# Fitting an antibody Fv to the strands of a PilZ domain

A surface built mostly of β-strands poses a mixed chemical problem. On this bacterial PilZ domain-containing protein, hydrophobic side chains lie among charged ones and beside exposed backbone groups, so a binder must cover nonpolar surface while supplying partners for the polar atoms it takes from water. All structures and effects on binding described here are computed rather than measured.

Target: MQRRIFQRIQVDFKVRYFCGDNAYNGTVTDLSENGMFIDTTIDFPFDSNFKLVLPLNDEVINVSAIIKRVVKSKGIYNGIGVELVNLPENYLQFVNKLRLT

Starting Fv: VH: EVQLLESGGGLVQPGGSLRLSCAASGFTFLADPMSWVRQAPGKGLEWVSAIFVFDDVAYYADSVKGRFTISRDNSKNTLYLQMNSLRAEDTAVYYCAKDTFGKTAFPFWGQGTLVTVSS VL: DIQMTQSPSSLSASVGDRVTITCRASQSVNNDLNWYQQKPGKAPKLLIYAASKLESGVPSRFSGSGSGTDFTLTISSLQPEDFATYYCQQDLITPYTFGQGTKVEIK

Predicted complex (target, then binder):
């Protein structure tokens, strides 16, 4: 049985994430129920684990994520595709609200 | 209305300790990261420390790491900076600043509190 | 740490002049660059965030541009109240470093 591919929603908002000894800010450019693409100029190892913080509707949504794709363009931008793990209900509600608009 | 009010500044000898407080109101304190930023007399701005909502994880500038501790008391809506082993170069106005998720810049600042480290 | 270098360190200009301040990062900060204004004895005030986005209540004569390592703050027509020191700041990664500042003096 094949899994359905979730349609990506175009967005433009900040995300905060934590890895090693640093906190990072990035911009989410698209997302779905189980994934995000984050613009970043930091070169993270493949399969790195992150903790992500999303400040939505006066709530803080904490999500674990794993890098599944690294995108580099010549000299200007890197981006990362992450898979979200153990998705909280409030994240899924947020995605659903985006789909209804 | 967001309001930030620092207190606890003063004169202290080198090697001494001081605790700064920042009383916060007008927002959900638990949701927003907060920072300390300092400015030595006649000098520029220097980011000192931040505390983040996720597990109250704290980060520090190298110049204060191991000597300063940022913390917060959510029941009092108060941010703290414990400063130990103070040095003359720690003399500055200390601001507390609040970022806003979605912007990540500092749109809100307190008035500052002066710390003077001198014999 | 990412170093932020502003140019010039100071400038003098007349009311009505176009003023340009630059900020260079030691490595790419994408668009994670903010601009602040600070008047003597006052806390800094946010002007521009995300390189080019104008903060609410800030006059439209202020604008920001750039990405990566090179950024510019522009005041299209300098006003007497724009006498201040201006700081850039990167917020890509901790520590969130500031530039050394640019003092703007009104002739």
């Amino acid at each position: 049985m094949q899994r359905r591919i979730f349609q990506r929603i175009q967005v433009d908002f900040k995300v905060r994430y934590f890895c090693g000894d640093n906190a990072y800010n990035g911009t989410v450019t698209d997302l779905s129920e189980n994934g995000m693409f984050i613009d970043t100029t930091i070169d993270f190892p493949f399969d790195s684990n992150f903790k992500l913080v999303l400040p939505l509707n006066d709530e803080v949504i904490n999500v674990s994520a794993i890098i599944k794709r690294v995108v580099k363009s010549k000299g200007i931008y890197n981006g990362i595709g992450v898979e979200l793990v153990n998705l909280p209900e409030n994240y899924l509600q947020f995605v659903n609200k985006l789909r209804l608009t | 209305e967001v309001q930030l009010l620092e207190s606890g500044g003063g004169l202290v000898q080198p090697g001494g300790s001081l605790r700064l407080s920042c009383a916060a109101s007008g927002f959900t304190f638990l949701a927003d990261p907060m920072s300390w930023v300092r400015q030595a007399p006649g000098k520029g701005l220097e980011w000192v420390s931040a505390i983040f909502v996720f597990d109250d994880v704290a980060y520090y500038a190298d110049s204060v790491k191991g000597r300063f501790t940022i913390s917060r008391d959510n029941s009092k809506n108060t941010l703290y900076l414990q400063m130990n082993s103070l040095r003359a170069e720690d003399t500055a106005v200390y601001y507390c600043a609040k970022d806003t998720f979605g912007k990540t810049a500092f749109p809100f600042w307190g008035q500052g509190t002066l710390v003077t480290v001198s014999s | 740490d990412i170093q932020m270098t502003q140019s010039p360190s100071s400038l003098s200009a007349s009311v009505g002049d176009r003023v340009t301040i630059t900020c260079r990062a030691s490595q790419s900060v994408n668009n994670d660059l903010n601009w602040y204004q600070q008047k003597p004895g006052k806390a800094p005030k946010l002007l521009i965030y995300a390189a080019s986005k104008l903060e609410s209540g800030v006059p439209s004569r202020f604008s920001g541009s750039g990405s990566g390592t090179d950024f510019t703050l522009t005041i299209s027509s300098l006003q007497p109240e724009d006498f201040a020191t201006y700081y850039c700041q990167q917020d890509l990664i901790t520590p969130y470093t500031f530039g050394q500042g640019t003092k703007v003096e009104i002739k």

Binder residues carry HC (heavy chain) or LC (light chain), and residues without a chain label belong to the target. Numbering is sequential along each chain.

Initially, CDR-H2 covers target Phe18, CDR-L3 hydrogen-bonds to the backbone of Ala23 and Asn25, and salt bridges join HC Asp99 to Arg16 and LC Asp32 to Lys14. Each mutant is compared with its parent, the best design so far.

## LC p.Ser28Thr + LC p.Ile93Val + LC p.Thr94Leu

These three changes give a predicted loss, and the starting design remains the parent. LC Thr28 preserves the contacts with Thr41, but LC Val93 no longer reaches Asn22. LC Leu94 keeps its main-chain hydrogen bonds while lacking the hydroxyl that bonded to the Ala23 backbone. Either missing contact could contribute.

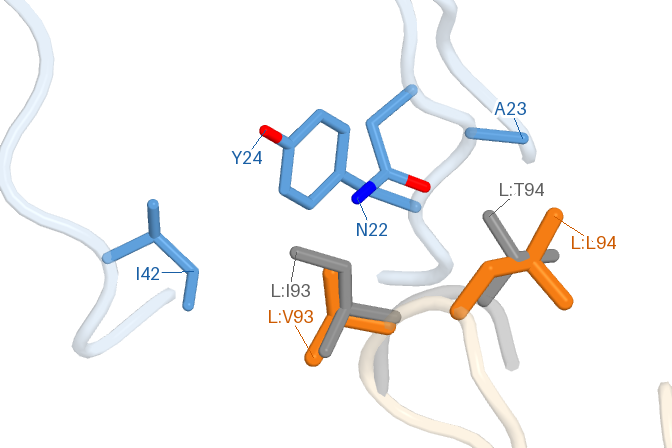
LC p.Ile93Val + LC p.Thr94Leu, with old side chains in gray, new ones in orange, and target Asn22, Ala23, Tyr24 and Ile42 in blue. Throughout, dashed lines are the polar contacts of just the one model drawn; only those that persist from model to model count as bonds in the text.

## LC p.Asp91Glu

Lengthening this CDR-L3 acid leaves predicted affinity about the same. Glutamate retains the main-chain hydrogen bond to Asn25 and adds a salt bridge to Arg16. Desolvating and ordering the longer side chain may cancel the benefit, and the change is dropped.

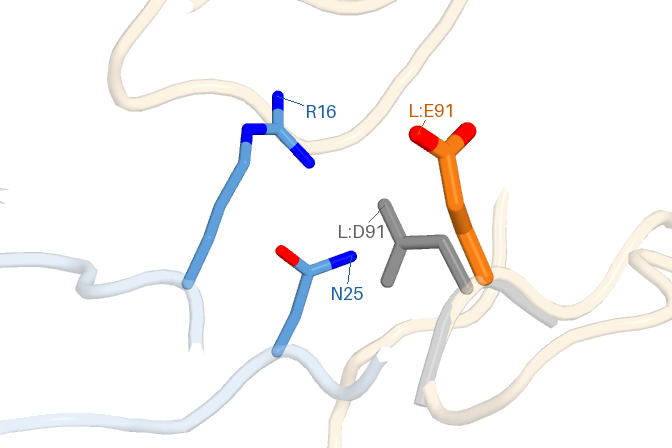
LC p.Asp91Glu beside target Arg16 and Asn25.

## HC p.Phe54Gln + LC p.Asn30Gln

Two glutamines make little predicted difference, so the parent stands. In CDR-H2, HC Gln54 keeps the ring's contacts with Lys51 and Val53 but gives up Phe18 and Asn62. In CDR-L1, LC Gln30 turns glancing contacts into hydrogen bonds with the Asp39 and Thr41 backbone, while LC Ser28 loses its bond to Thr41. These effects may offset one another.

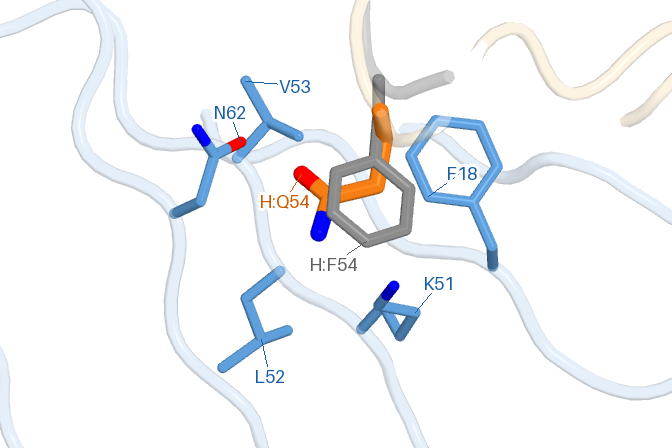
HC p.Phe54Gln among target Phe18, Lys51, Val53 and Asn62.

## HC p.Val53Tyr + HC p.Tyr59Trp + LC p.Thr94Tyr

Predicted affinity is far lower with these three larger residues, and they are discarded. In the parent, HC Val53 has no steady contact, while HC Tyr59 and LC Thr94 both meet Asn22 and Ala23. Crowding there is plausible, but the mutant cannot be placed reliably enough to tell.

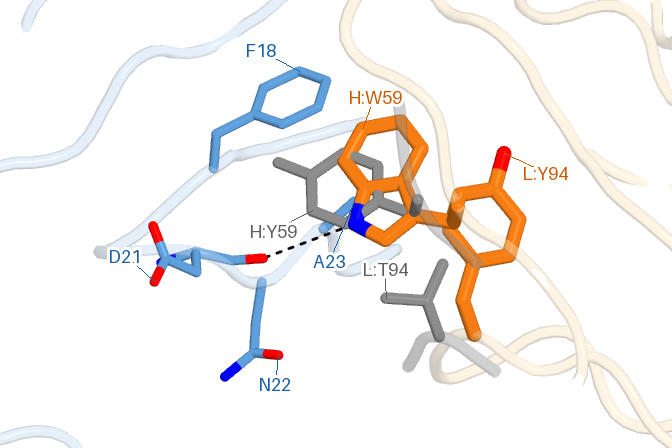
HC p.Tyr59Trp + LC p.Thr94Tyr with target Phe18, Asp21, Asn22 and Ala23.

## HC p.Ala31Met + HC p.Phe54Trp + HC p.Phe101Ile

This set of hydrophobic exchanges is predicted to be neutral and is not kept. HC Met31 in CDR-H1 rests against Val60, which alanine only grazed. HC Trp54 and HC Ile101 meet the same residues as the phenylalanines they replace, suggesting some latitude in shape.

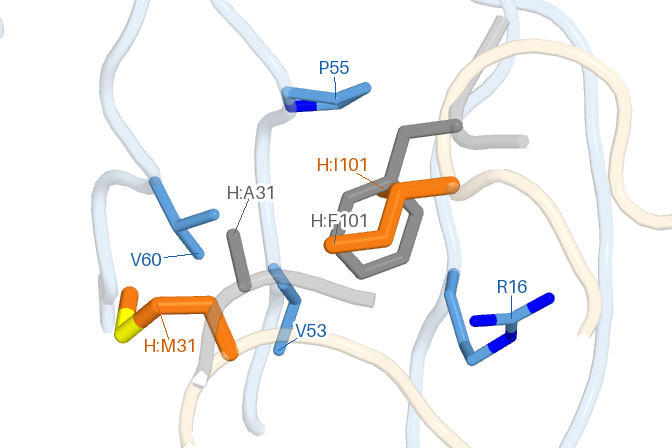
HC p.Phe101Ile + HC p.Ala31Met near target Arg16, Val53, Pro55 and Val60.

## HC p.Gly102Trp + LC p.Thr94Lys

A large predicted loss rules out this pair. HC Gly102 in CDR-H3 lies close to Lys14 and Pro55, where an indole may not fit, and LC Lys94 lacks threonine's hydroxyl for Ala23. With no dependable model of the complex, both explanations remain conjecture.

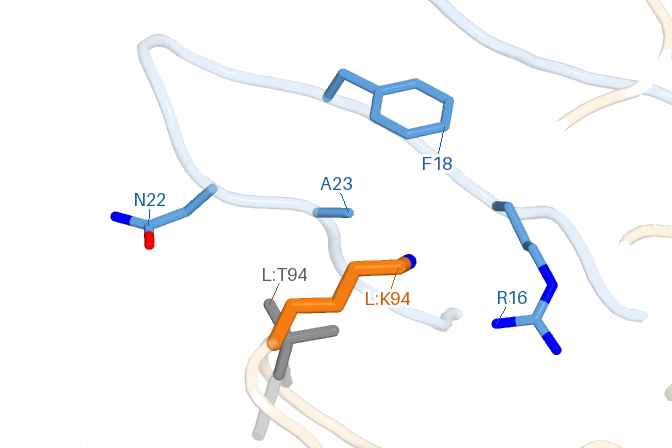
LC p.Thr94Lys with target Arg16, Phe18, Asn22 and Ala23.

## HC p.Pro33Gln

Replacing this CDR-H1 proline brings a predicted gain, and the mutant becomes the parent. Glutamine, like proline, only brushes Arg16. Nearby, however, HC Ala31 gains a main-chain hydrogen bond to Arg16 and settles against Val60. Removing the constraining ring may let the loop adjust.

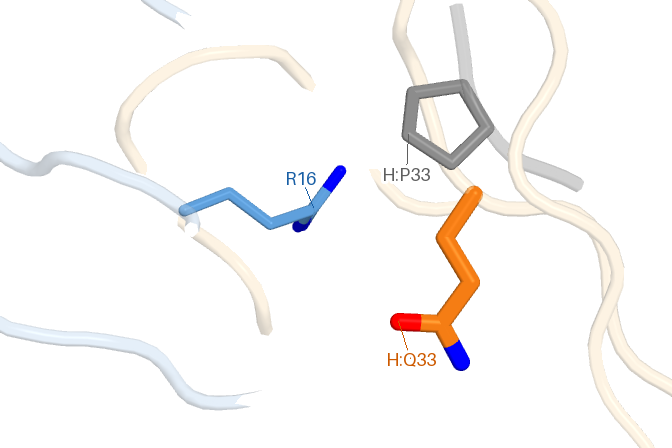
HC p.Pro33Gln beside target Arg16.

## HC p.Phe101Ser

Serine at this CDR-H3 position scarcely alters predicted affinity and is not adopted. In the current parent the phenyl ring contacts only Pro55, as does serine, and HC Ala31 now touches Pro55 too. The ring appears dispensable.

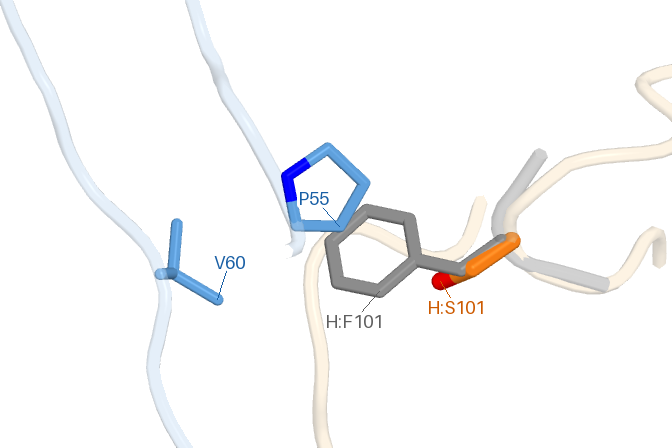
HC p.Phe101Ser near target Pro55 and Val60.

## LC p.Val29Leu

The leucine mutant is predicted to bind about as well as the parent, which stays. Both side chains only skim Thr41, so the extra carbon in CDR-L1 probably buries little additional target surface.

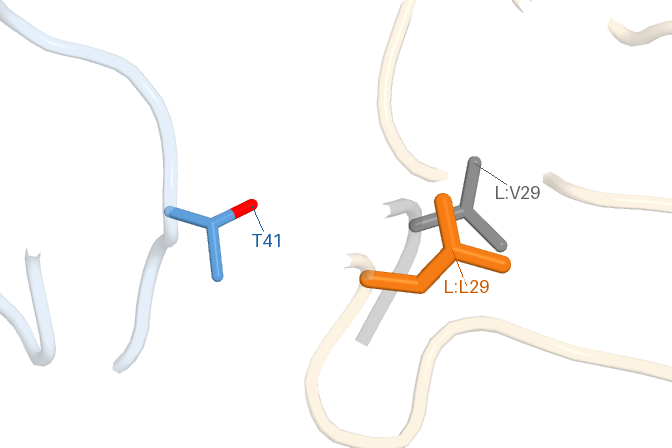
LC p.Val29Leu beside target Thr41.

## HC p.Asp55Trp + HC p.Phe101Thr

Predicted affinity is higher with this pair, and both changes are carried forward. HC Asp55 in CDR-H2 forms a salt bridge with Lys51. Tryptophan instead lies against Phe18, Lys51, Leu52, Asn62 and Val63 and hydrogen-bonds to the Leu52 backbone. An indole seems well suited here, combining a broad nonpolar face with an NH donor.

HC Thr101 retains the Pro55 contact. Elsewhere, HC Leu30 reaches Glu59 and Val60 and HC Asp32 pairs with Arg16, while HC Ala31 loses its recent contacts and HC Phe54 its packing with Asn62. The contribution of each change is unresolved.

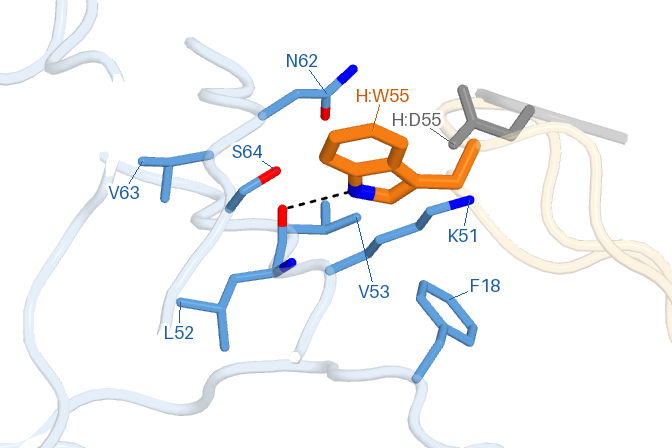
HC p.Asp55Trp among target Phe18, Lys51, Leu52, Asn62 and Val63.

## LC p.Asp91Thr

Threonine here produces a predicted loss and is rejected. The main-chain bond to Asn25 survives, but contacts shift elsewhere: among other differences, LC Asn31 gains a bond to Lys14 and HC Asp32 loses its salt bridge with Arg16. Since glutamate is tolerated in an earlier parent, the position may prefer negative charge or disfavor β-branching.

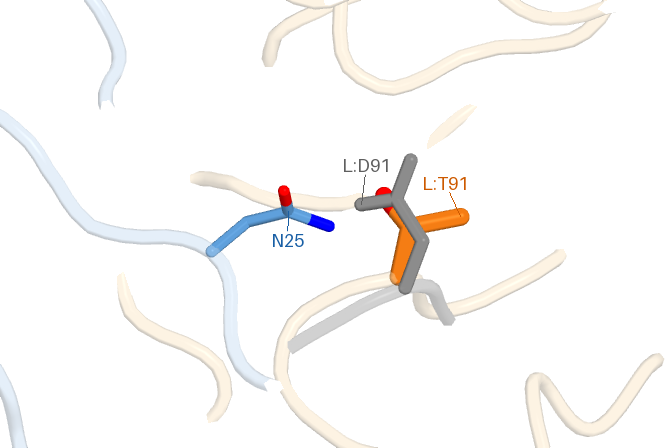
LC p.Asp91Thr beside target Asn25.

## HC p.Asp32Phe + HC p.Trp55Ser

Together these changes cause a large predicted loss, leaving the parent in place. Neither new residue holds a steady contact, so both the HC Asp32 salt bridge to Arg16 and the indole's extensive packing disappear. A new hydrogen bond from HC Gln33 to Arg16 apparently cannot compensate, though the cost cannot be divided between the changes.

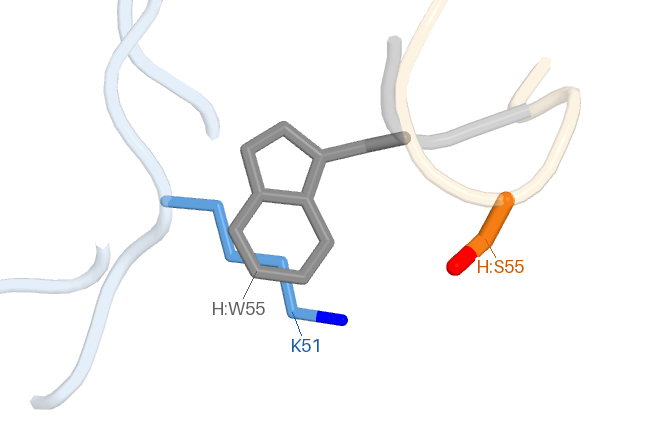
HC p.Trp55Ser near target Lys51, with the old binder laid onto the new pose.

## HC p.Tyr59Phe + HC p.Gly102Asp + LC p.Ile93Val

Predicted affinity holds level in this mutant, which is set aside. HC Phe59 keeps tyrosine's partners, Phe18 and Asp21 through Ala23, hinting that the ring matters more than the hydroxyl. LC Val93 retains both Asn22 and Tyr24 this time. HC Asp102 finds no stable partner, and HC Leu30 loses its contacts.

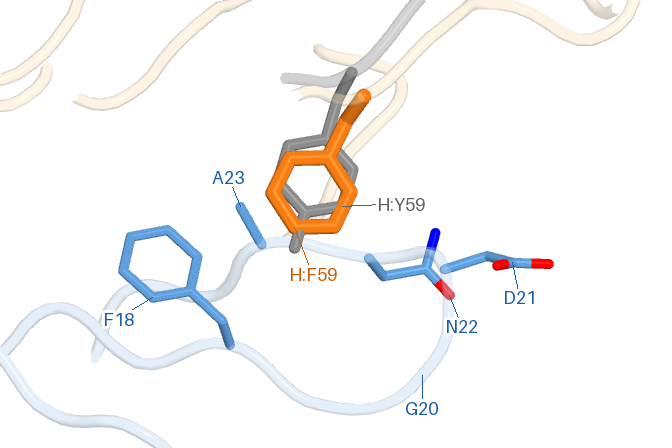
HC p.Tyr59Phe with target Phe18 and Gly20 through Ala23.

## HC p.Val57Leu + LC p.Asn30Arg + LC p.Asp32Trp

This combination yields a predicted gain and becomes the parent. HC Leu57 touches Phe18, as valine did. In CDR-L1, LC Arg30 keeps the Thr41 contact and adds a salt bridge to Asp39 and a hydrogen bond to the Asn78 backbone. LC Trp32 trades the Lys14 salt bridge for packing across Lys14, Asn25 and Gly26, while the HC Gly102 backbone bonds to Lys14. Arginine's reach and tryptophan's breadth may both help, but neither is tested alone.

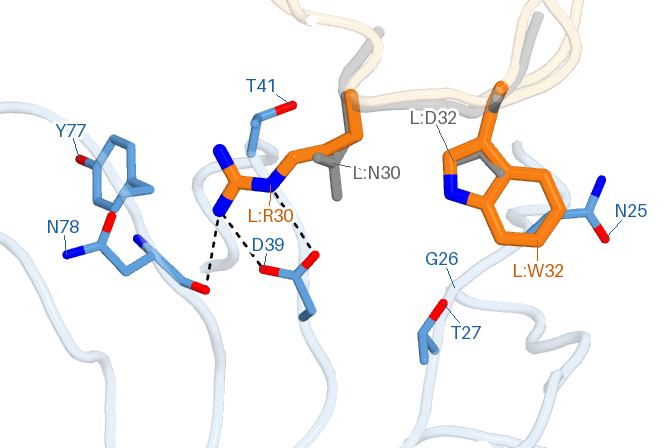
LC p.Asn30Arg + LC p.Asp32Trp among target Asn25, Gly26, Asp39, Thr41 and Asn78.

## HC p.Tyr59Trp

With tryptophan at this CDR-H2 position, predicted affinity is lower, so tyrosine stays. The indole touches only Asn22, abandoning Phe18, Asp21 and Ala23, and HC Phe54 loses a main-chain bond to Asn62. Given the contacts that phenylalanine preserves, a single ring seems to fit better.

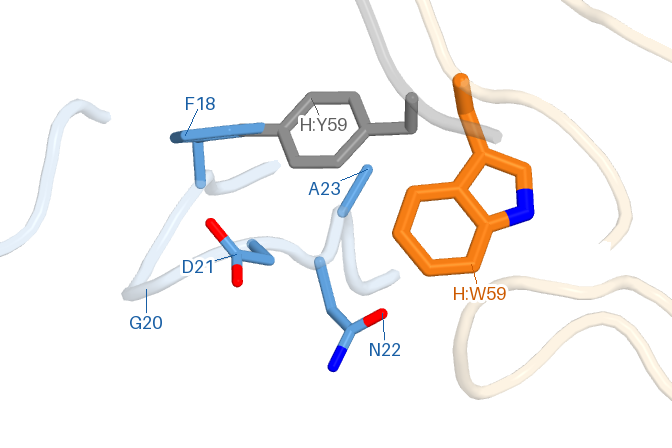
HC p.Tyr59Trp with target Phe18 and Gly20 through Ala23.

## LC p.Leu92Val

Shortening this CDR-L3 side chain has no appreciable predicted effect, and leucine is retained. Valine loses the Ile42 contact but preserves the backbone pairing with Asn25, which may be the position's main contribution.

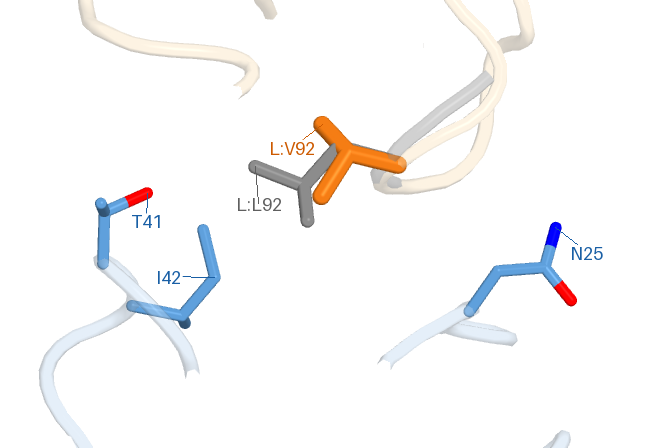
LC p.Leu92Val near target Asn25, Thr41 and Ile42.

## The resulting design

The best design carries HC p.Pro33Gln + HC p.Asp55Trp + HC p.Val57Leu + HC p.Phe101Thr + LC p.Asn30Arg + LC p.Asp32Trp. Its predicted affinity is far higher than that of the starting Fv, and its interface is modelled with confidence.

Final Fv: VH: EVQLLESGGGLVQPGGSLRLSCAASGFTFLADQMSWVRQAPGKGLEWVSAIFVFWDLAYYADSVKGRFTISRDNSKNTLYLQMNSLRAEDTAVYYCAKDTTGKTAFPFWGQGTLVTVSS VL: DIQMTQSPSSLSASVGDRVTITCRASQSVRNWLNWYQQKPGKAPKLLIYAASKLESGVPSRFSGSGSGTDFTLTISSLQPEDFATYYCQQDLITPYTFGQGTKVEIK

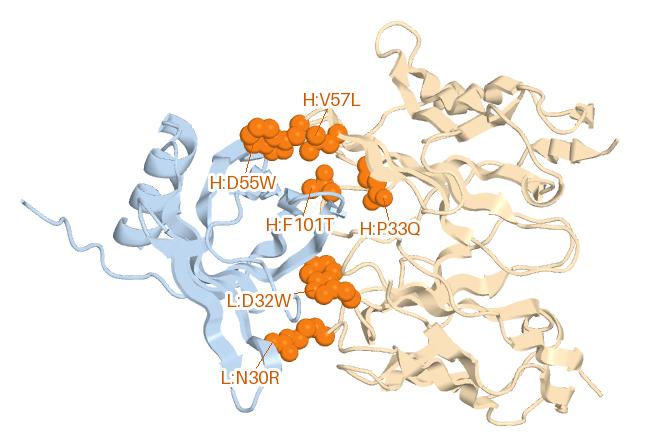
The final complex, with the target in pale blue, the binder in pale orange, and side chains that differ from the start as orange spheres.

## What this target asks of a binder

The predictions favor aromatic coverage of target Phe18 and the neighboring strands, supplied by HC Phe52, HC Phe54, HC Trp55 and a single ring at HC 59. Target Arg16 is met by two acids, HC Asp32 and HC Asp99, and glutamine is preferred to proline at HC 33. In CDR-L1, the favored combination places a long cation at LC 30, facing Asp39, and a broad aromatic at LC 32. CDR-L3 relies largely on backbone hydrogen bonds, supplemented by the LC Thr94 hydroxyl, while HC 101 accepts varied side chains.

The predictions argue against tryptophan at HC 59, threonine at LC 91, and removing HC Asp32 and HC Trp55 together. They also suggest keeping LC Thr94: every mutant that replaces it has lower predicted affinity, although each carries other changes too.